Researcher: The target is the carrier domain of the nonribosomal peptide synthetase nlsA from Emericella nidulans: SEILVHSDLITRIWQQVLPPKLNTGKPPSSYQLDSSFFGLGGDIVNVAQVVWILEQETGLHIRLEDLLAHSTFLGHMAVLALNM

The starting design is a minibinder of 94 residues: MSEADREVLELAKKDSELVVKAFLKRDPNSLNAQYLKIFARAIEDILEKPPEGAEELVKEAKKYLGKFPSEEERKRAIERSKKDPEYYIEILSA

Co-folded model of the target and the binder:
């Protein structure tokens, strides 16, 4: 539940950094907990973008390597929660 | 972590740091420079004390190096990247 409170923030970041849906040209409105950042077209530069945005918005130091190891939607939320 | 993996990480870090300088020379507020700084920071963290995530970061560095058929091709790409740093982003994103 504390992890899930970050769902809106991580959704906004993924919408900003990941490629839009091919059929609509728009980002998804939501992501499944097990959605893979890389499976949705993200790359290493996009992971760095996630870290940058998180650090700007939260002031926390977020390790890129943790987001690589925990690369699902739930994983990104968990990494954020563990650093708060 | 093997000596070979360490060398791969060191090379990717060095290349990224050079391209950061190219971006910042053009635009001190470059977001791409900040993204590459974060990547290089992750490599330095792993080199200092290889913790969780080291295997995945080595995999990414090997993916980068594997895009070049030779060290000569990599060096040419970096020379181009000094003048056109967006090229480096394309290499990492491919």
């Amino acid at each position: 539940s504390e992890i899930l409170v970050h769902s809106d923030l991580i959704t906004r970041i993924w919408q900003q950094v990941l490629p839009p849906k091919l059929n609509t040209g728009k980002p998804p409105s939501s992501y499944q907990l097990d959605s893979s950042f890389f499976g949705l077209g993200g790359d290493i530069v996009n992971v760095a973008q996630v870290v940058w945005i998180l650090e700007q918005e939260t002031g926390l130091h977020i390790r890129l390597e943790d987001l690589l190891a925990h690369s699902t939607f739930l994983g990104h939320m968990a990494v954020l929660a563990l650093n708060m | 972590m093997s000596e070979a993996d360490r060398e791969v990480l060191e090379l990717a870090k060095k290349d990224s740091e050079l391209v950061v300088k190219a971006f910042l020379k053009r635009d001190p507020n470059s977001l791409n420079a900040q993204y590459l700084k974060i990547f290089a920071r992750a490599i330095e963290d792993i080199l200092e004390k290889p913790p969780e995530g080291a295997e995945e970061l080595v995999k990414e560095a090997k993916k980068y190096l594997g895009k070049f058929p030779s060290e000569e091709e990599r060096k040419r790409a970096i020379e181009r990247s000094k003048k056109d740093p967006e090229y480096y982003i394309e290499i990492l994103s491919a």

Where do they meet?

Modeller: The binder's helix 2 lies across a largely hydrophobic patch formed by target Ile44, Ala48, Val51, Trp52 and Leu64. The following loop and helix 3 reach target Arg63 and Leu68, near the acidic Glu65 and Asp66, while helix 5 sits by target Asp43 and Val45. Every structure and effect here comes from computer prediction of the interface, with nothing measured.

Researcher: Each design is compared with the parent, meaning the best design so far. What does p.Tyr35Phe do in helix 2?

Modeller: It underperforms in silico. Binder Tyr35 rests against target Ala48, Gln49 and Trp52, whereas the phenylalanine design has no reliable placement on the target. Only the hydroxyl is removed, so that group may matter, though no specific hydrogen bond explains why.

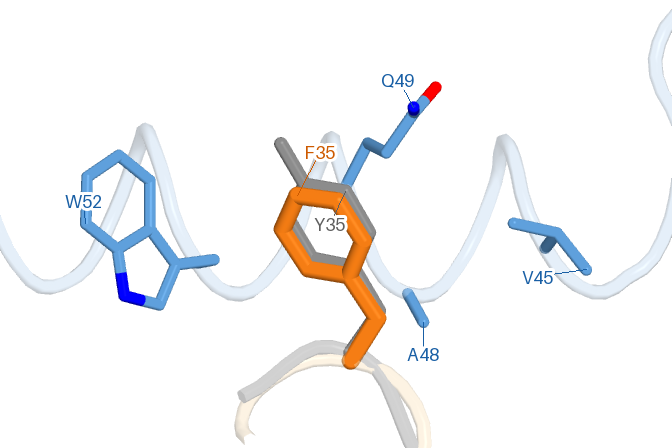
The p.Tyr35Phe edit beside target Val45, Ala48, Gln49 and Trp52, with the old side chain gray, the new one orange and target residues blue. Dashes in these pictures mark polar contacts in a single prediction; the text goes by what most predictions agree on, which may be fewer bonds.

Researcher: And p.Ser93Asn, in helix 5?

Modeller: The predicted effect is negative. Binder Ser93 hydrogen-bonds to target Asp43. Asparagine keeps that bond and adds packing against target Asp43 and Val45, so the contacts do not account for the decline.

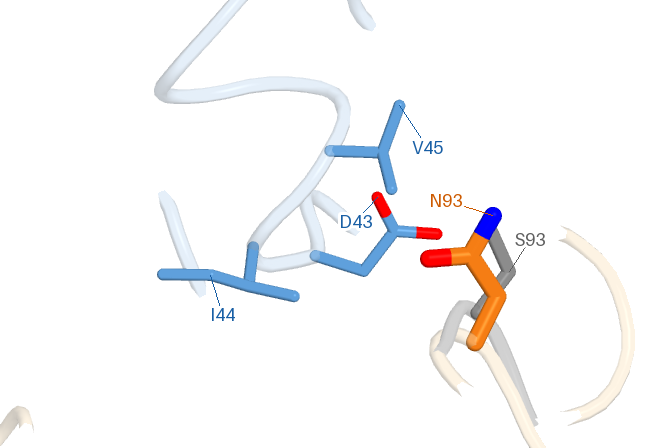
The p.Ser93Asn edit with target Asp43, Ile44 and Val45.

Researcher: What about p.Glu52Pro, in the loop after helix 2?

Modeller: It is predicted to impair binding. Binder Glu52 lies near target Asp66, and proline removes that pairing of negative charges, yet the complex becomes uncertain. Proline also restricts the backbone, which may not suit this point in the loop.

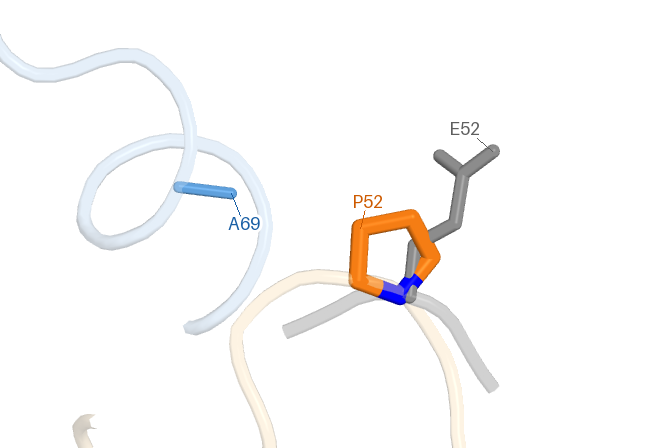
The p.Glu52Pro edit near target Ala69.

Researcher: How does p.Leu31Gln fare?

Modeller: It underperforms the parent in silico. Leu31, on the binder's helix 2, leans on target Trp52, and with glutamine there is no dependable docking to inspect. A polar amide is plausibly a poorer cover for the indole ring than leucine's hydrocarbon.

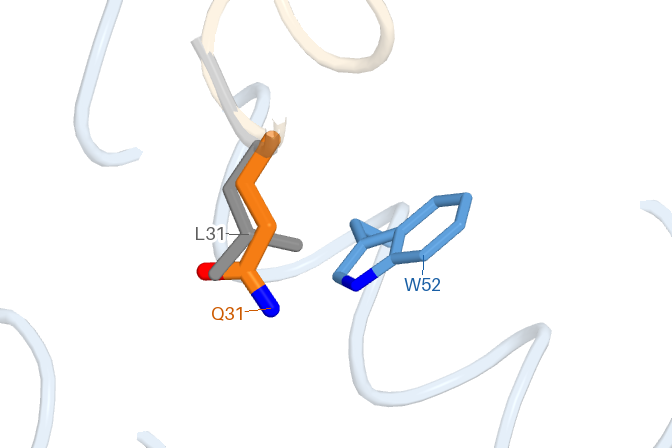
The p.Leu31Gln edit next to target Trp52.

Researcher: Further along that helix, what happens with p.Ile38Lys?

Modeller: The predicted effect is strongly negative. Binder Ile38 sits in the middle of the patch, among target Ala48, Val51, Trp52 and Leu64. The lysine design cannot be placed with confidence, perhaps because this parent relies on the packing that a compact hydrophobic residue supplies.

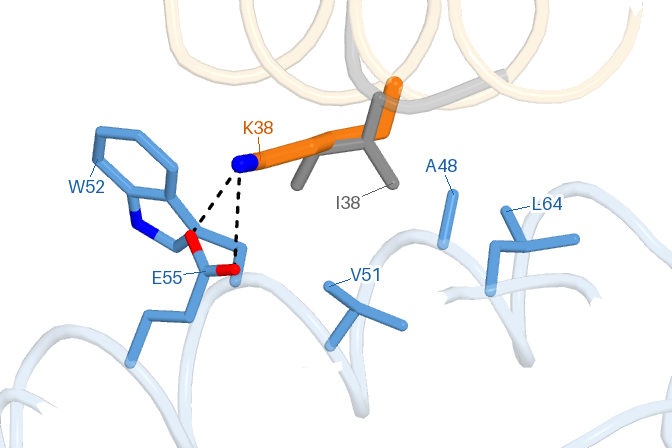
The p.Ile38Lys edit among target Ala48, Val51, Trp52, Glu55 and Leu64.

Researcher: And the opposite charge, p.Ile38Glu?

Modeller: That is predicted to impair binding severely, and no trustworthy arrangement replaces the isoleucine contacts. Burying a carboxylate against nonpolar residues is generally costly, and nearby target Glu55 could add repulsion.

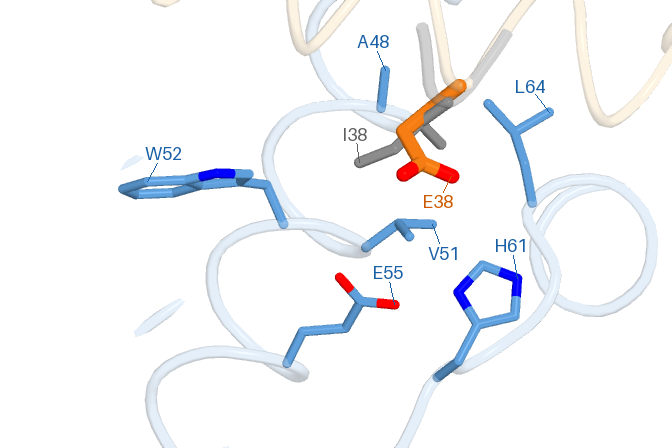
The p.Ile38Glu edit with target Ala48, Val51, Trp52, Glu55, His61 and Leu64.

Researcher: What does an aromatic residue do there, with p.Ile38Tyr?

Modeller: It underperforms by a wide margin in silico, again leaving the binder's position unresolved. Tyrosine is neutral, so charge cannot be the whole story at this position. Its broad, rigid ring may not fit the space that isoleucine fills.

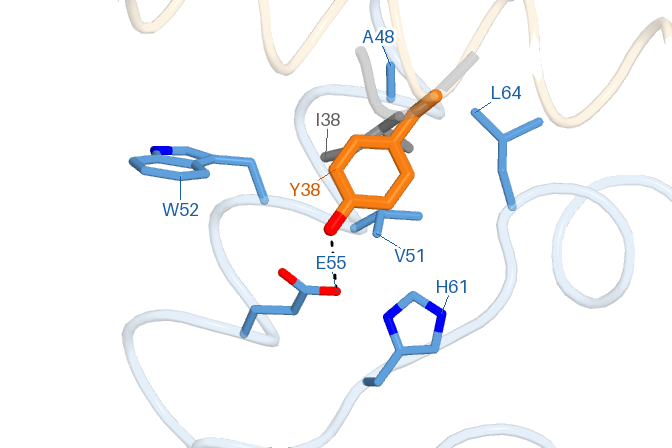
The p.Ile38Tyr edit with target Ala48, Val51, Trp52, Glu55, His61 and Leu64.

Researcher: One helical turn along is p.Ala42Val. How does it compare?

Modeller: It has a large negative predicted effect. Binder Ala42 touches target Leu64, while the valine design gives no clear complex. The likely reading is that the helix passes too close to the target for a branched side chain, though valine's weaker preference for helices could contribute.

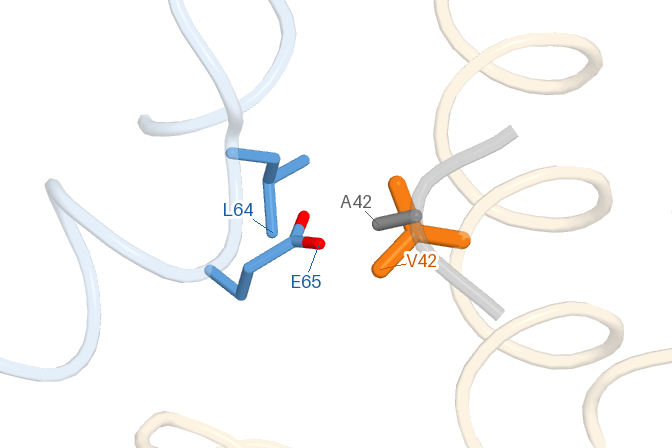
The p.Ala42Val edit beside target Leu64 and Glu65.

Researcher: And p.Asp45Leu, also in helix 2?

Modeller: It is predicted to impair binding greatly. Binder Asp45 is close to the similarly charged target Glu65, but replacing it with leucine leaves the docking in doubt. The contacts offer no explanation. As at position 52, an apparent charge conflict does not guarantee that a neutral replacement helps.

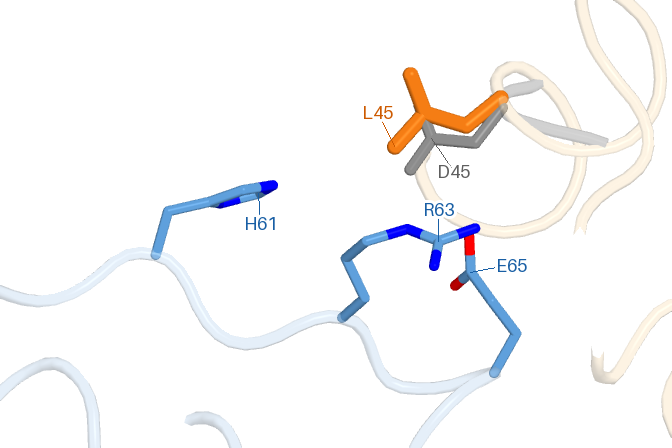
The p.Asp45Leu edit laid onto the parent's pose, with target His61, Arg63 and Glu65.

Researcher: Back in helix 5, what does p.Ser93Thr do?

Modeller: It outperforms the starting design in silico and becomes the parent. Serine's hydrogen bond to target Asp43 gives way to threonine packing against target Asp43 and Val45, and binder Tyr35 now reaches that valine too. Asparagine touches the same residues and fares worse, so packing alone is not enough. Threonine's compact, branched shape may seat the binder better.

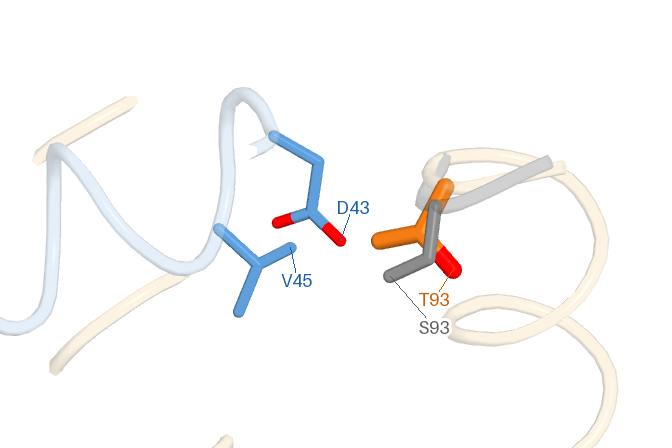
The p.Ser93Thr edit with target Asp43 and Val45.

Researcher: With Thr93 in place, how does p.Phe39Ile do?

Modeller: The predicted effect is positive, and the edit is carried forward. In helix 2, binder Phe39 contacts target Ile44. Isoleucine keeps that contact and adds target Ala48, although binder Leu92 loses touch with target Ile44. The smaller aliphatic side chain seems to fit this stretch of target helix better than a flat ring.

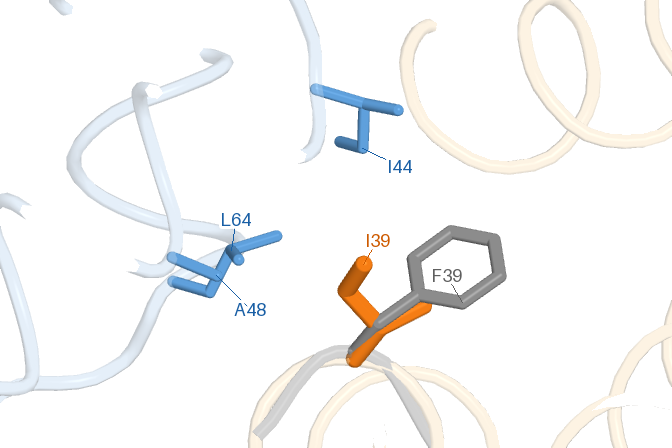
The p.Phe39Ile edit among target Ile44, Ala48 and Leu64.

Researcher: What about p.Tyr35Met on that parent?

Modeller: This design underperforms in silico. Methionine lies against target Val45, Ala48, Gln49 and Trp52, much the same surface as tyrosine covers, so the contacts leave the loss unexplained. Together with the phenylalanine result, it suggests that the ring and hydroxyl in combination suit this position.

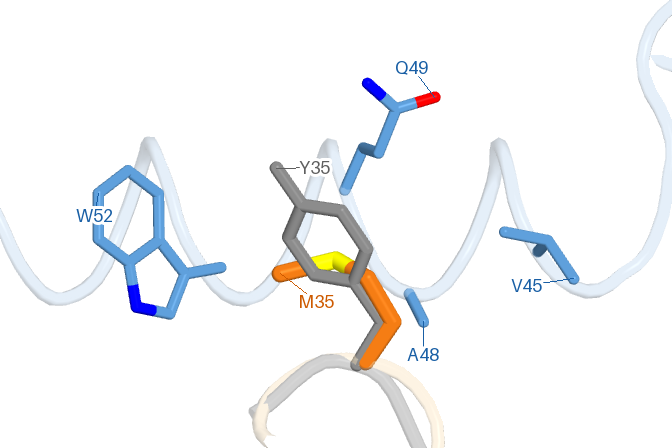
The p.Tyr35Met edit with target Val45, Ala48, Gln49 and Trp52.

Researcher: How does p.Ile38Val compare?

Modeller: The predicted effect is neutral, so Ile38 stays. Valine retains target Ala48, Val51 and Leu64 but no longer reaches Trp52, and binder Asp45 loses a packing contact with target Glu65. Keeping a branched hydrophobic side chain apparently preserves enough of the fit.

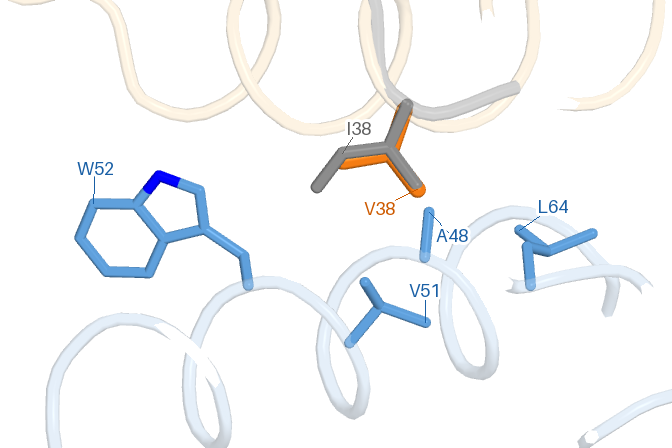
The p.Ile38Val edit among target Ala48, Val51, Trp52 and Leu64.

Researcher: And p.Pro51Ser, in the loop?

Modeller: It is predicted to improve binding greatly, and this design becomes the parent. Binder Pro51 simply rests against target Arg63, whereas serine hydrogen-bonds to it. Binder Eu52 also gains contact with target Ala69, while binder Asp45 stops packing against target Glu65. The gain may come from a polar partner for the arginine, a loop freed from proline's constraint, or both.

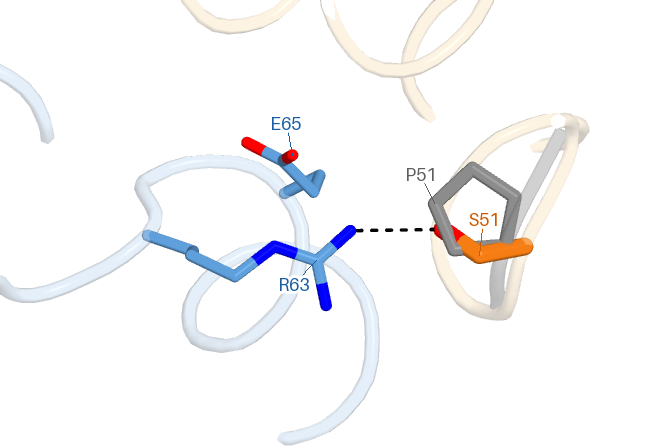
The p.Pro51Ser edit beside target Arg63 and Glu65.

Researcher: With Ser51 included, what does p.Ile38Arg do?

Modeller: It performs about level with the parent in silico and is not kept. Arginine still touches target Val51 and Trp52, gives up Ala48 and Leu64, and forms a salt bridge with Glu55. Binder Arg41 loses its own bridge to that glutamate and its packing with target His61. Binder Tyr35 leaves target Val45, while binder Ala42 and Asp45 gain contact with target Glu65.

This looks like an even trade. Arginine's reach may explain the contrast with lysine, but the parents differ too, and this one may simply be more tolerant.

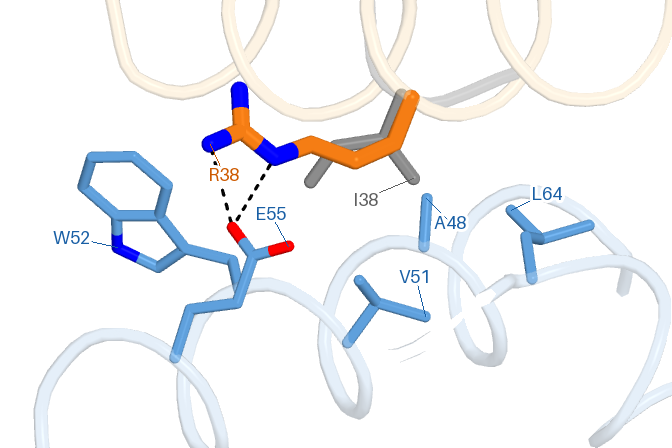
The p.Ile38Arg edit with target Ala48, Val51, Trp52, Glu55 and Leu64.

Researcher: What happens with p.Gly53Asp, in the loop?

Modeller: Predicted binding is essentially unchanged, and the parent stands. Binder Gly53 only grazes target Glu65 and Ala69. Aspartate makes a salt bridge with target Arg63 but also approaches the negative target Asp66. Meanwhile, binder Ser51 loses its hydrogen bond to the arginine, and binder Glu52 loses both its contact with target Ala69 and a hydrogen bond to target His70. Those costs plausibly cancel the new bridge.

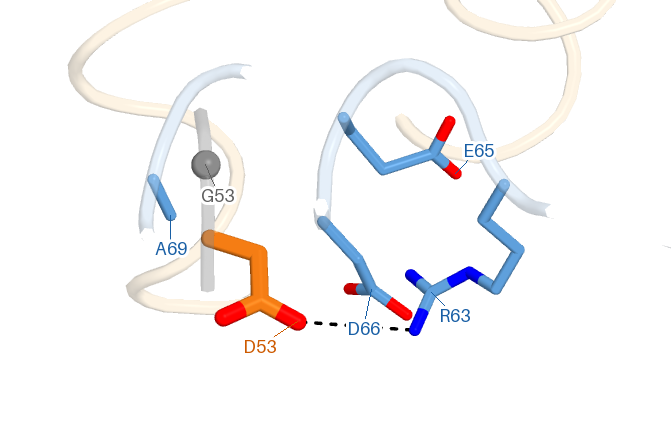
The p.Gly53Asp edit near target Arg63, Glu65, Asp66 and Ala69.

Researcher: And p.Glu56Asp, in helix 3?

Modeller: It makes no appreciable difference in silico, so binder Glu56 remains. Both side chains lie against target Leu68, which suggests that this contact does not need glutamate's extra length.

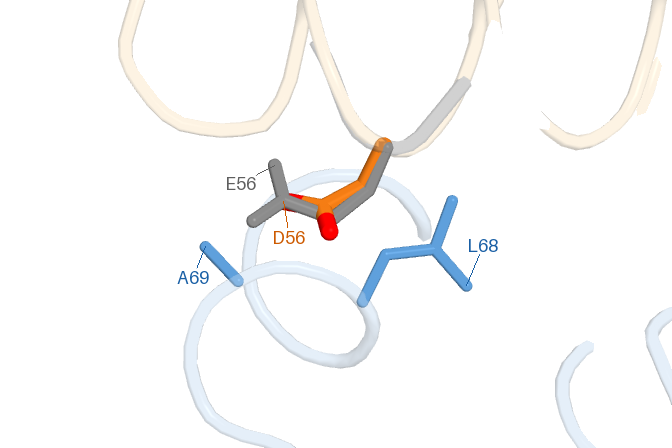
The p.Glu56Asp edit with target Leu68 and Ala69.

Researcher: Which design ranks highest overall?

Modeller: The one carrying p.Phe39Ile + p.Pro51Ser + p.Ser93Thr, which far outperforms the start in silico and has a confidently predicted interface. Its sequence is: MSEADREVLELAKKDSELVVKAFLKRDPNSLNAQYLKIIARAIEDILEKPSEGAEELVKEAKKYLGKFPSEEERKRAIERSKKDPEYYIEILTA

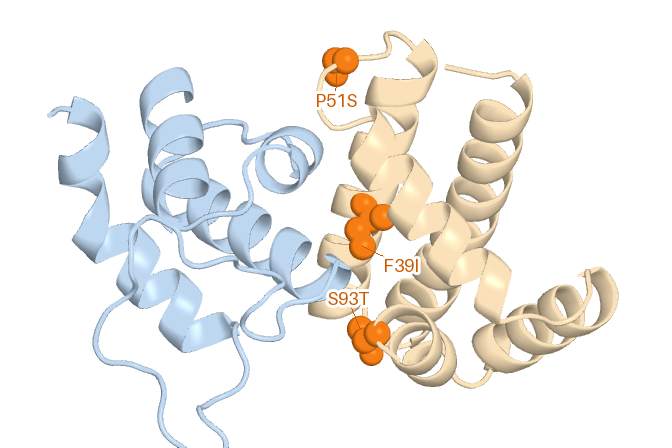
The whole final complex, with the target pale blue, the binder pale orange and the side chains that differ from the start as orange spheres.

Researcher: So what does this target want from a binder?

Modeller: The predictions favor a closely fitted hydrophobic helix face over target Ile44, Ala48, Val51, Trp52 and Leu64. On the binder, that means leucine at 31, tyrosine at 35, isoleucine or valine at 38, isoleucine at 39 and a small alanine at 42. Around it, they favor serine at 51 to hydrogen-bond with target Arg63, and threonine at 93 against target Asp43 and Val45. Binder Arg41 bridges to target Glu55 in the model, though no edit tests it directly, and either acidic residue serves at binder position 56.

They disfavor lysine, glutamate or tyrosine at binder position 38, valine at 42 and leucine at 45 most strongly, at least in the starting design. Also best avoided are glutamine at 31, phenylalanine or methionine at 35, proline at 52 and asparagine at 93. New salt bridges from 38 or 53 bring no predicted gain where they displace existing contacts, so each edit is best judged together with what its neighbors lose.